A nanobody against Staphylococcus intermedius thermonuclease

This site on Staphylococcus intermedius thermonuclease poses a mixed chemical problem: strand backbone, charged side chains and nonpolar surface lie close together, and a binder must compensate for the water it displaces from the polar groups. All structures and binding effects described here are computed, and none is measured.

Target sequence: PFKKSSTDVRGESYLVKRVIDGDTIIIDKDGQDERVRLIGVDTPETVKPNTPVQPYGKAASNFTKKHLTNQRVRLEYDREPKDKYGRTLAYVWLGDEMFNVKLAKEGLARAKFYPPNDKYRILIEQAQKEAQKKQLNIWER

Starting nanobody: QLQLVESGGGLVQAGGSMRLSCAASRNIYLFTMGWHRQAPGKQRELVAKISVFSITYADSVKGRFTISRDNTKNTVYLQMNSLKVEDTAVYYCAAKAIAGDGIYWGQGTQVTVSS

A model of the two together, with the target as the first chain:
Amino acid sequence: PFKKSSTDVRGESYLVKRVIDGDTIIIDKDGQDERVRLIGVDTPETVKPNTPVQPYGKAASNFTKKHLTNQRVRLEYDREPKDKYGRTLAYVWLGDEMFNVKLAKEGLARAKFYPPNDKYRILIEQAQKEAQKKQLNIWER
Amino acid sequence: QLQLVESGGGLVQAGGSMRLSCAASRNIYLFTMGWHRQAPGKQRELVAKISVFSITYADSVKGRFTISRDNTKNTVYLQMNSLKVEDTAVYYCAAKAIAGDGIYWGQGTQVTVSS
């Protein structure tokens, strides 16, 4: 039942060591921890001590942990690959699926773009609209 | 919705070459694009697919066929060289959304390789 095919994979993959929050991860790049911020999405903030829980911030963080921790990902950069704080800005790919879009489609992130990094604006905004129509997570009534 | 329209098929002698095209109604870099084929009496099989980081070929076509894409024209190509009679099939363009679970199919284009 196995297909007789071969796949030619391009680009390096990196191990995701841990998740900082829903839209921010740490990868191992050449033996160094590298902070990666997912382009085009903004997850709710995680809980601070003695502060009311932001709705769905923990849900977004847990979703990212479940799907990315200890997985190998590939990074696709946009026009500006780093922000002013030195964080790597990327579209994060697990196989042929872009995780940035997956967060928006699940209603766990808002579409948010900072020029000039807007290559996938159409895709991510459409995913958000679908989540809104389905009233998922952030978009529940 | 995404619409896919194949072109370029027809009759060709064994050893010949042919290029198939698949025009999409919107940006193809939003999708993993591919070509499948179905010979008479056989199941549809993957021929080639292309994503941001990978290209996959069926072993039966590796080295003879090349998939490529032109995102500015929303078009995917299949260059078929050293064609064999067993390459005769209806060839279908396929698109799978990057974060979705749906597959969109074209209508198919007949490729007939004569000896």
């Amino acid at each position: 039942p196995f297909k007789k095919s071969s796949t030619d994979v391009r680009g390096e993959s990196y191990l995701v060591k841990r998740v900082i929050d829903g839209d921010t991860i740490i990868i191992d790049k050449d033996g160094q921890d590298e902070r990666v911020r997912l382009i085009g999405v903004d997850t709710p903030e995680t809980v601070k001590p003695n502060t009311p829980v932001q709705p769905y911030g923990k849900a977004a963080s847990n979703f990212t942990k479940k799907h990315l921790t200890n997985q190998r990902v590939r990074l696709e950069y946009d026009r500006e690959p780093k922000d002013k704080y030195g964080r790597t800005l990327a579209y994060v790919w697990l196989g042929d699926e872009m995780f940035n879009v997956k967060l928006a489609k699940e209603g766990l992130a808002r579409a948010k773009f900072y020029p000039p990094n807007d290559k996938y604006r159409i895709l991510i905004e459409q995913a958000q609209k679908e989540a809104q129509k389905k009233q998922l997570n952030i978009w529940e009534r | 919705q995404l619409q896919l329209v194949e072109s370029g098929g027809g009759l060709v002698q064994a050893g010949g070459s042919m290029r198939l095209s698949c025009a999409a109604s919107r940006n193809i870099y939003l999708f993993t694009m591919g070509w499948h084929r179905q010979a008479p009496g056989k199941q549809r099989e993957l021929v080639a697919k292309i994503s941001v980081f990978s290209i996959t070929y069926a072993d039966s076509v590796k080295g003879r066929f090349t998939i490529s894409r032109d995102n500015t024209k929303n078009t995917v190509y299949l260059q078929m060289n050293s064609l064999k009679v067993e390459d005769t099939a209806v060839y279908y363009c396929a698109a799978k959304a990057i974060a979705g679970d749906g597959i969109y199919w074209g209508q198919g284009t007949q490729v007939t390789v004569s000896s």

Numbering is sequential along each chain, with no antibody scheme. At the start, binder Phe53, Ile55, Tyr57 and Asp59 pair backbone to backbone with target Arg10, Asp8, Ser6 and Lys4. CDR1 meets target Lys119, Tyr120 and Leu123, while CDR2 and CDR3 share target Trp93. Each mutant is made by swapping binder residues in the template, meaning the best design so far.

The Leu30Asn mutant is predicted to leave the binder less able to bind the target. Leu30 in CDR1 rests against target Leu123, on a helix, and a polar amide probably suits that nonpolar neighbour poorly. The mutant cannot be placed reliably, so its contacts are unknown. Leu30 stays.

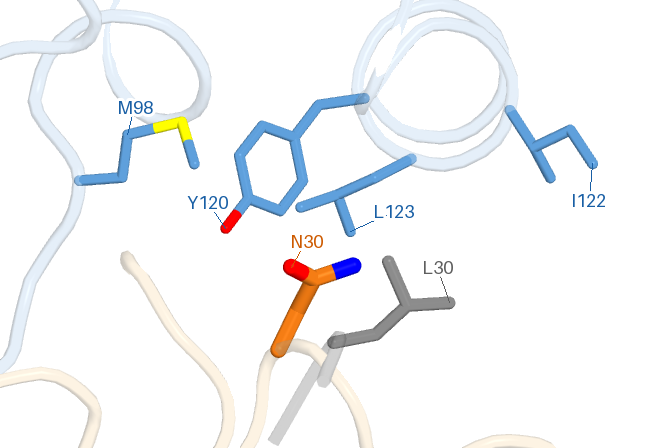
Leu30Asn, with the old side chain gray, the new one orange, and target Met98, Tyr120, Ile122 and Leu123 blue. Only one of the repeated predictions is pictured each time, with dashes for its possible hydrogen bonds; the discussion ignores those that don't recur across predictions.

Should Tyr29Glu/Gly100Ala be adopted, the target is expected to be held far more weakly. Binder Tyr29 lies against target Lys119 and Tyr120 and hydrogen-bonds to the lysine's backbone, while Gly100 in CDR3 grazes target Lys105. No dependable model of the mutant complex emerges. Losing the ring or restricting the loop could be responsible, and neither swap is kept.

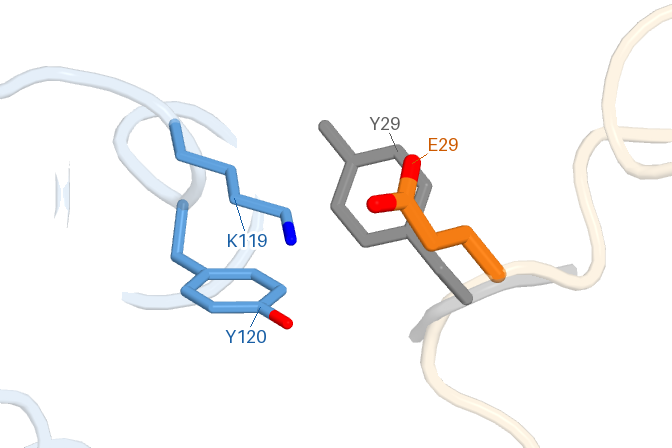
Tyr29Glu beside target Lys119 and Tyr120.

With Val52Lys/Ile55Thr in place, the binder is predicted to outbind the template. In CDR2, Lys52 keeps valine's contact with target Trp93, adds a salt bridge to target Glu76 and bonds through its backbone to target Arg10, though it sits near the like charge of target Lys119. Thr55 preserves the pairing with target Asp8 and adds a hydrogen bond to target Arg10. Both swaps seem to give charged groups a polar partner, and both enter the template.

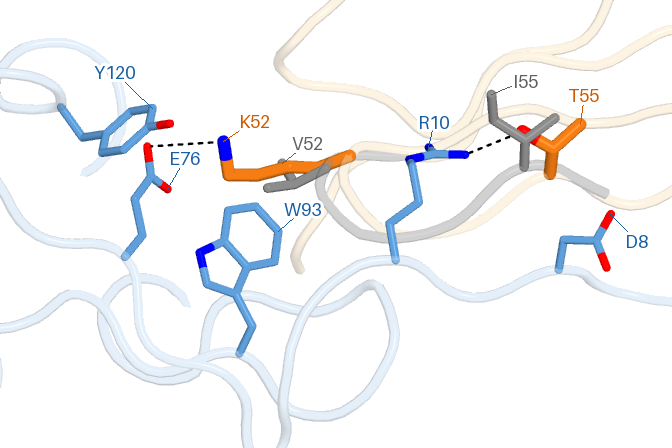
Val52Lys/Ile55Thr with target Asp8, Arg10, Glu76, Trp93 and Tyr120.

The Ser54Tyr/Thr55Asn mutant is computed to bind about as well as the template. Binder Tyr54 retains serine's contact with target Val9 and spreads onto target Thr7, Arg74, Gly95 and Asp96, while Asn55 bonds to the same partners as threonine. CDR3, however, loses packing against target Met98 and Val101, which may offset the gain. The template is unchanged.

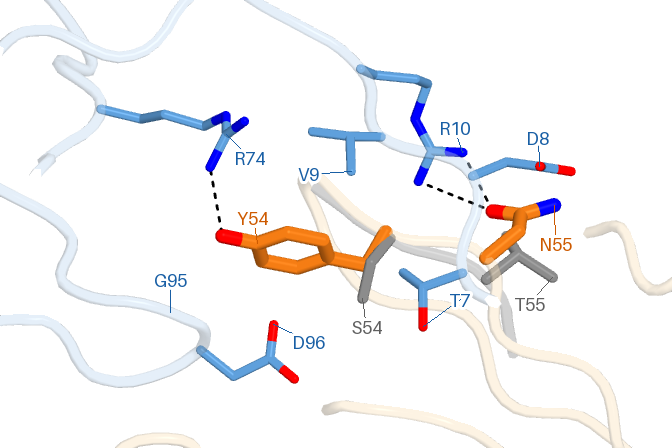
Ser54Tyr/Thr55Asn among target Thr7, Asp8, Val9, Arg10, Arg74, Gly95 and Asp96.

Adopting Lys52Ile/Gly100Ala is expected to loosen the hold on the target greatly. Isoleucine cannot reproduce lysine's salt bridge to target Glu76, but the mutant has no trustworthy placement to show what else changes. Gly100Ala has now accompanied two large drops and may share the blame. Both swaps are discarded.

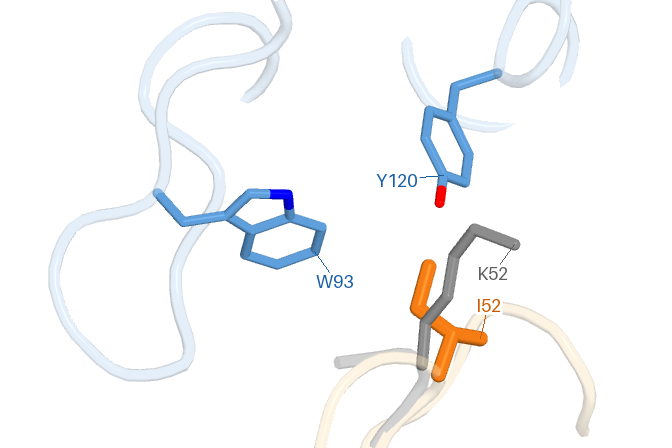
Lys52Ile near target Trp93 and Tyr120, with the old binder laid onto the new pose.

With Thr55Ile in place, the modelled binder underperforms the template. Backbone pairing with target Asp8 survives, but target Arg10 loses its hydrogen bonds to this position and to the backbone of binder Ser51 and Lys52. This lone reversion shows that Thr55 contributes in its own right, probably because its hydroxyl helps position the arginine. Thr55 stays.

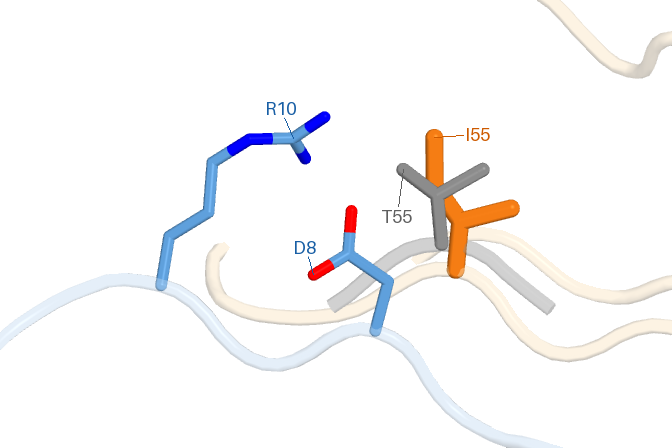
Thr55Ile beside target Asp8 and Arg10.

The Ser51Asn/Ile98Phe mutant is predicted to be much less able to bind. Binder Ser51 bonds to target Arg10 and Asp96, and Ile98 in CDR3 nestles among target Trp93, Met98 and Leu123. Both replacements are larger, so crowding is plausible, although the mutant's position is too uncertain to confirm it. The template stands.

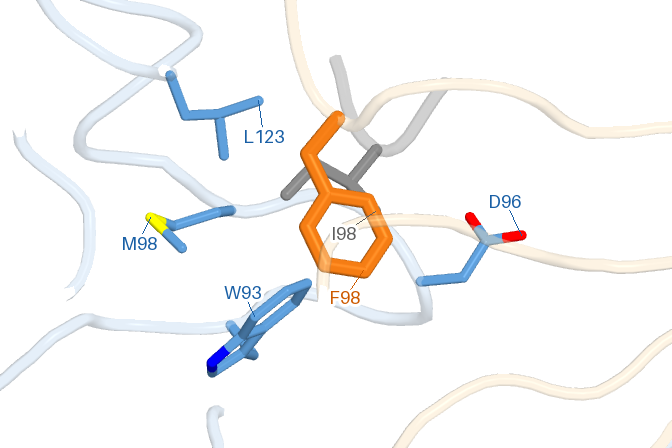
Ile98Phe with target Trp93, Asp96, Met98 and Leu123.

Should Thr56Ser/Ala99Gln be adopted, a weaker hold is expected. Binder Ser56 still touches target Thr7 but lacks threonine's hydrogen bond to it. Gln99 in CDR3 trades alanine's contact with target Val101 for contact with target Leu123 and a bond to target Gln126. Salt bridges appear elsewhere, but apparently do not repay losses that include the backbone bonds from binder Ser51 and Lys52 to target Arg10. Neither swap is kept.

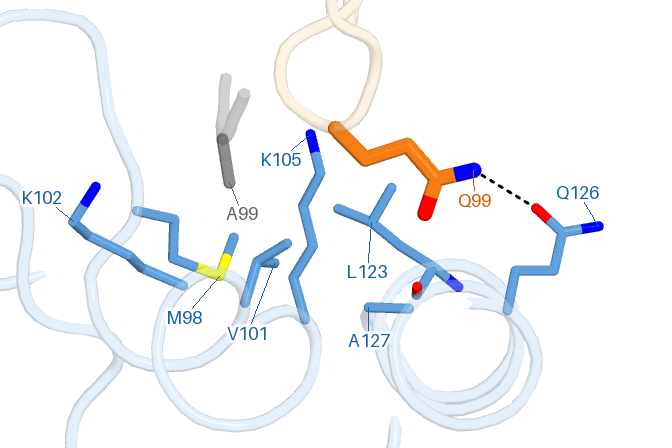
Ala99Gln with target residues including Val101, Lys105, Leu123 and Gln126.

With Thr32Asn in place, the binder is computed to outbind the template. Thr32 in CDR1 only brushes target Asp96, whereas asparagine hydrogen-bonds to that loop residue's backbone. The amide's longer reach probably closes the gap, and Asn32 joins the template.

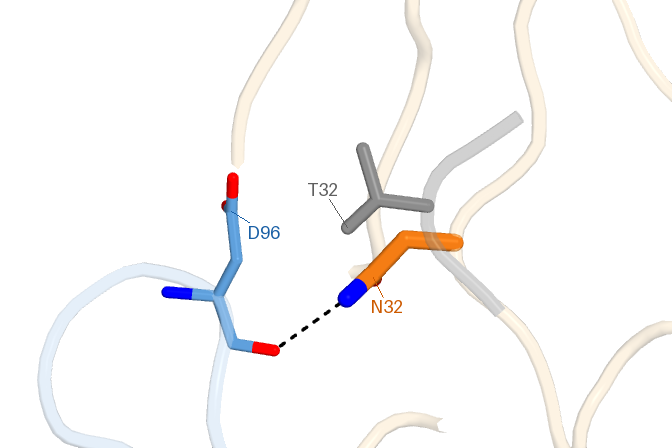
Thr32Asn beside target Asp96.

The Ala58Thr/Ile98Asn mutant is predicted to bind less well. Binder Thr58 turns a marginal contact into a hydrogen bond with the backbone of target Lys4. Binder Asn98 still meets target Trp93 and Leu123 but loses isoleucine's packing and backbone pairing with target Met98. An amide in these nonpolar surroundings is the likelier cost, though the swaps are not tested apart. Both are dropped.

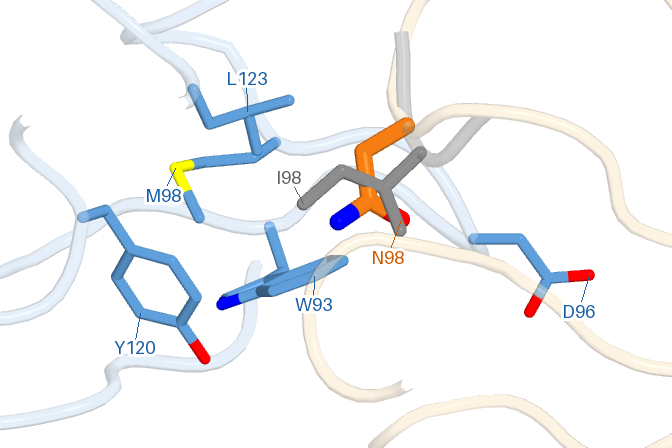
Ile98Asn among target Trp93, Asp96, Met98, Tyr120 and Leu123.

Should Ser51Gly/Ala99Gly be adopted, the target is expected to be held more tightly. Binder Gly51 gives up serine's contacts with target Asp96, which now bonds to the backbone of binder Lys52 and Phe53. Binder Gly99 exchanges packing against target Val101 for backbone bonds to target Glu97 and Lys105, and binder Asn32 also reaches that glutamate. Some contacts go, including the backbone pairing with target Met98, but trimming side chains seems to let the main chain approach polar partners. The pair is carried forward, with neither swap credited alone.

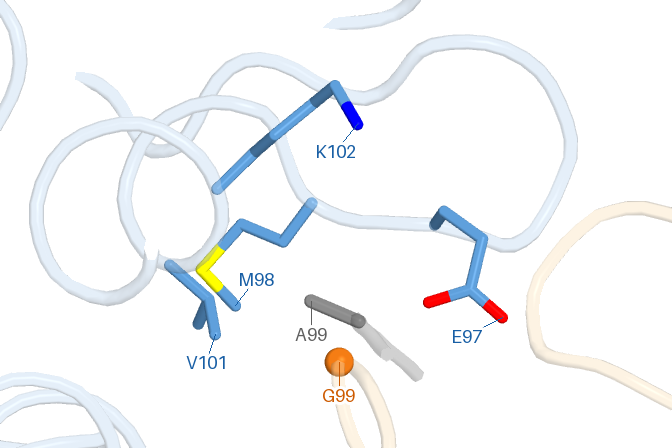
Ala99Gly with target Glu97, Met98, Val101 and Lys102.

With Thr56Leu in place, the modelled binder roughly matches the template. Leucine loses the hydrogen bond to target Thr7 and only skims that strand. Binder Tyr57 and Asp59 lose their backbone pairing but find target Ser5 and Lys3, a rearrangement that may compensate. Thr56 is retained.

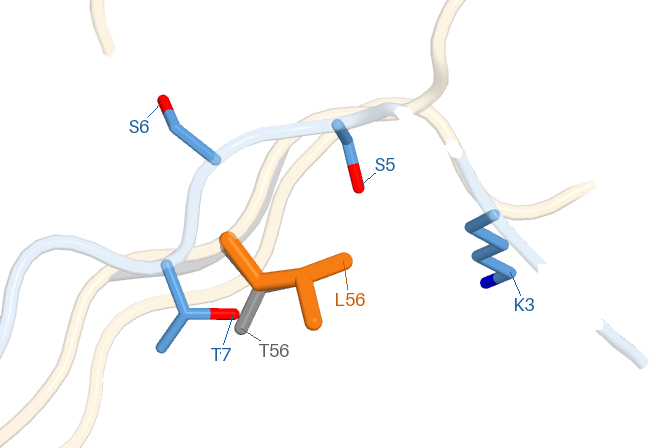
Thr56Leu alongside target Lys3, Ser5, Ser6 and Thr7.

The Asn32Thr/Ser54Thr mutant is predicted to leave the binder less able to bind. Binder Thr32 forfeits the bonds to target Asp96 and Glu97, and CDR1 also loses contacts with target Lys119, Tyr120 and Leu123. Binder Thr54 adds packing against target Thr7, Gly95 and Asp96 without rescuing the pair. Given the earlier single swap at position 32, losing asparagine is the probable cause. The template stays as it is.

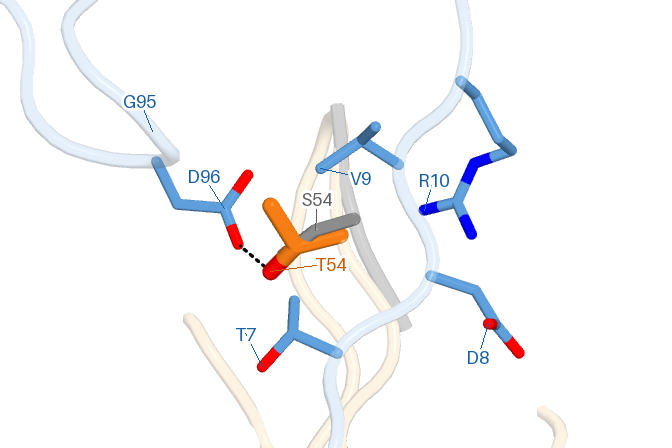
Ser54Thr among target Thr7, Asp8, Val9, Arg10, Gly95 and Asp96.

Adopting Tyr29Glu/Gly99Ala is expected to weaken the hold on the target. Binder Glu29 forms a salt bridge with target Lys119 but loses tyrosine's bond to that residue's backbone and its packing there and on target Tyr120. Binder Ala99 regains target Val101 at the expense of backbone bonds to target Glu97 and Lys105. Either trade could explain the decline, and neither is kept.

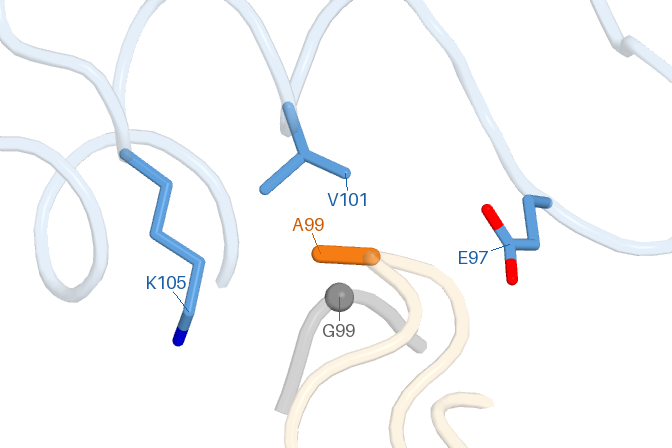
Gly99Ala with target Glu97, Val101 and Lys105.

The best design overall is Thr32Asn/Ser51Gly/Val52Lys/Ile55Thr/Ala99Gly. It is predicted to bind far better than the start, and its interface is modelled with confidence.

Final sequence: QLQLVESGGGLVQAGGSMRLSCAASRNIYLFNMGWHRQAPGKQRELVAKIGKFSTTYADSVKGRFTISRDNTKNTVYLQMNSLKVEDTAVYYCAAKAIGGDGIYWGQGTQVTVSS

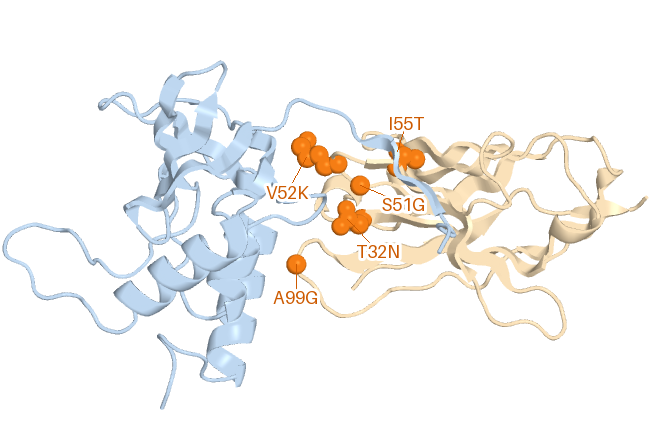
The whole final complex, with the target pale blue, the binder pale orange and the side chains that differ from the start as orange spheres.

The predictions favor a binder whose residues 53 to 59 pair along the backbone of target Lys4 to Arg10, supported by well-placed polar side chains. Binder position 55 wants a hydrogen-bonding partner for target Arg10, either threonine or possibly asparagine, and position 32 wants asparagine to reach target Asp96 and Glu97. On the evidence of paired swaps only, the binder also benefits from lysine at 52, facing target Glu76, and from glycine at 51 and 99. Binder Tyr29, Leu30 and Ile98 are best left aromatic or aliphatic over the surface formed by target Trp93, Tyr120 and Leu123, while binder positions 54 and 56 show some tolerance.

The predictions argue against amides or acids at those nonpolar contacts, isoleucine at binder position 55 and, less certainly, added bulk at binder positions 51, 98, 99 and 100. They also caution against accepting extra packing or a new salt bridge when it costs established hydrogen bonds.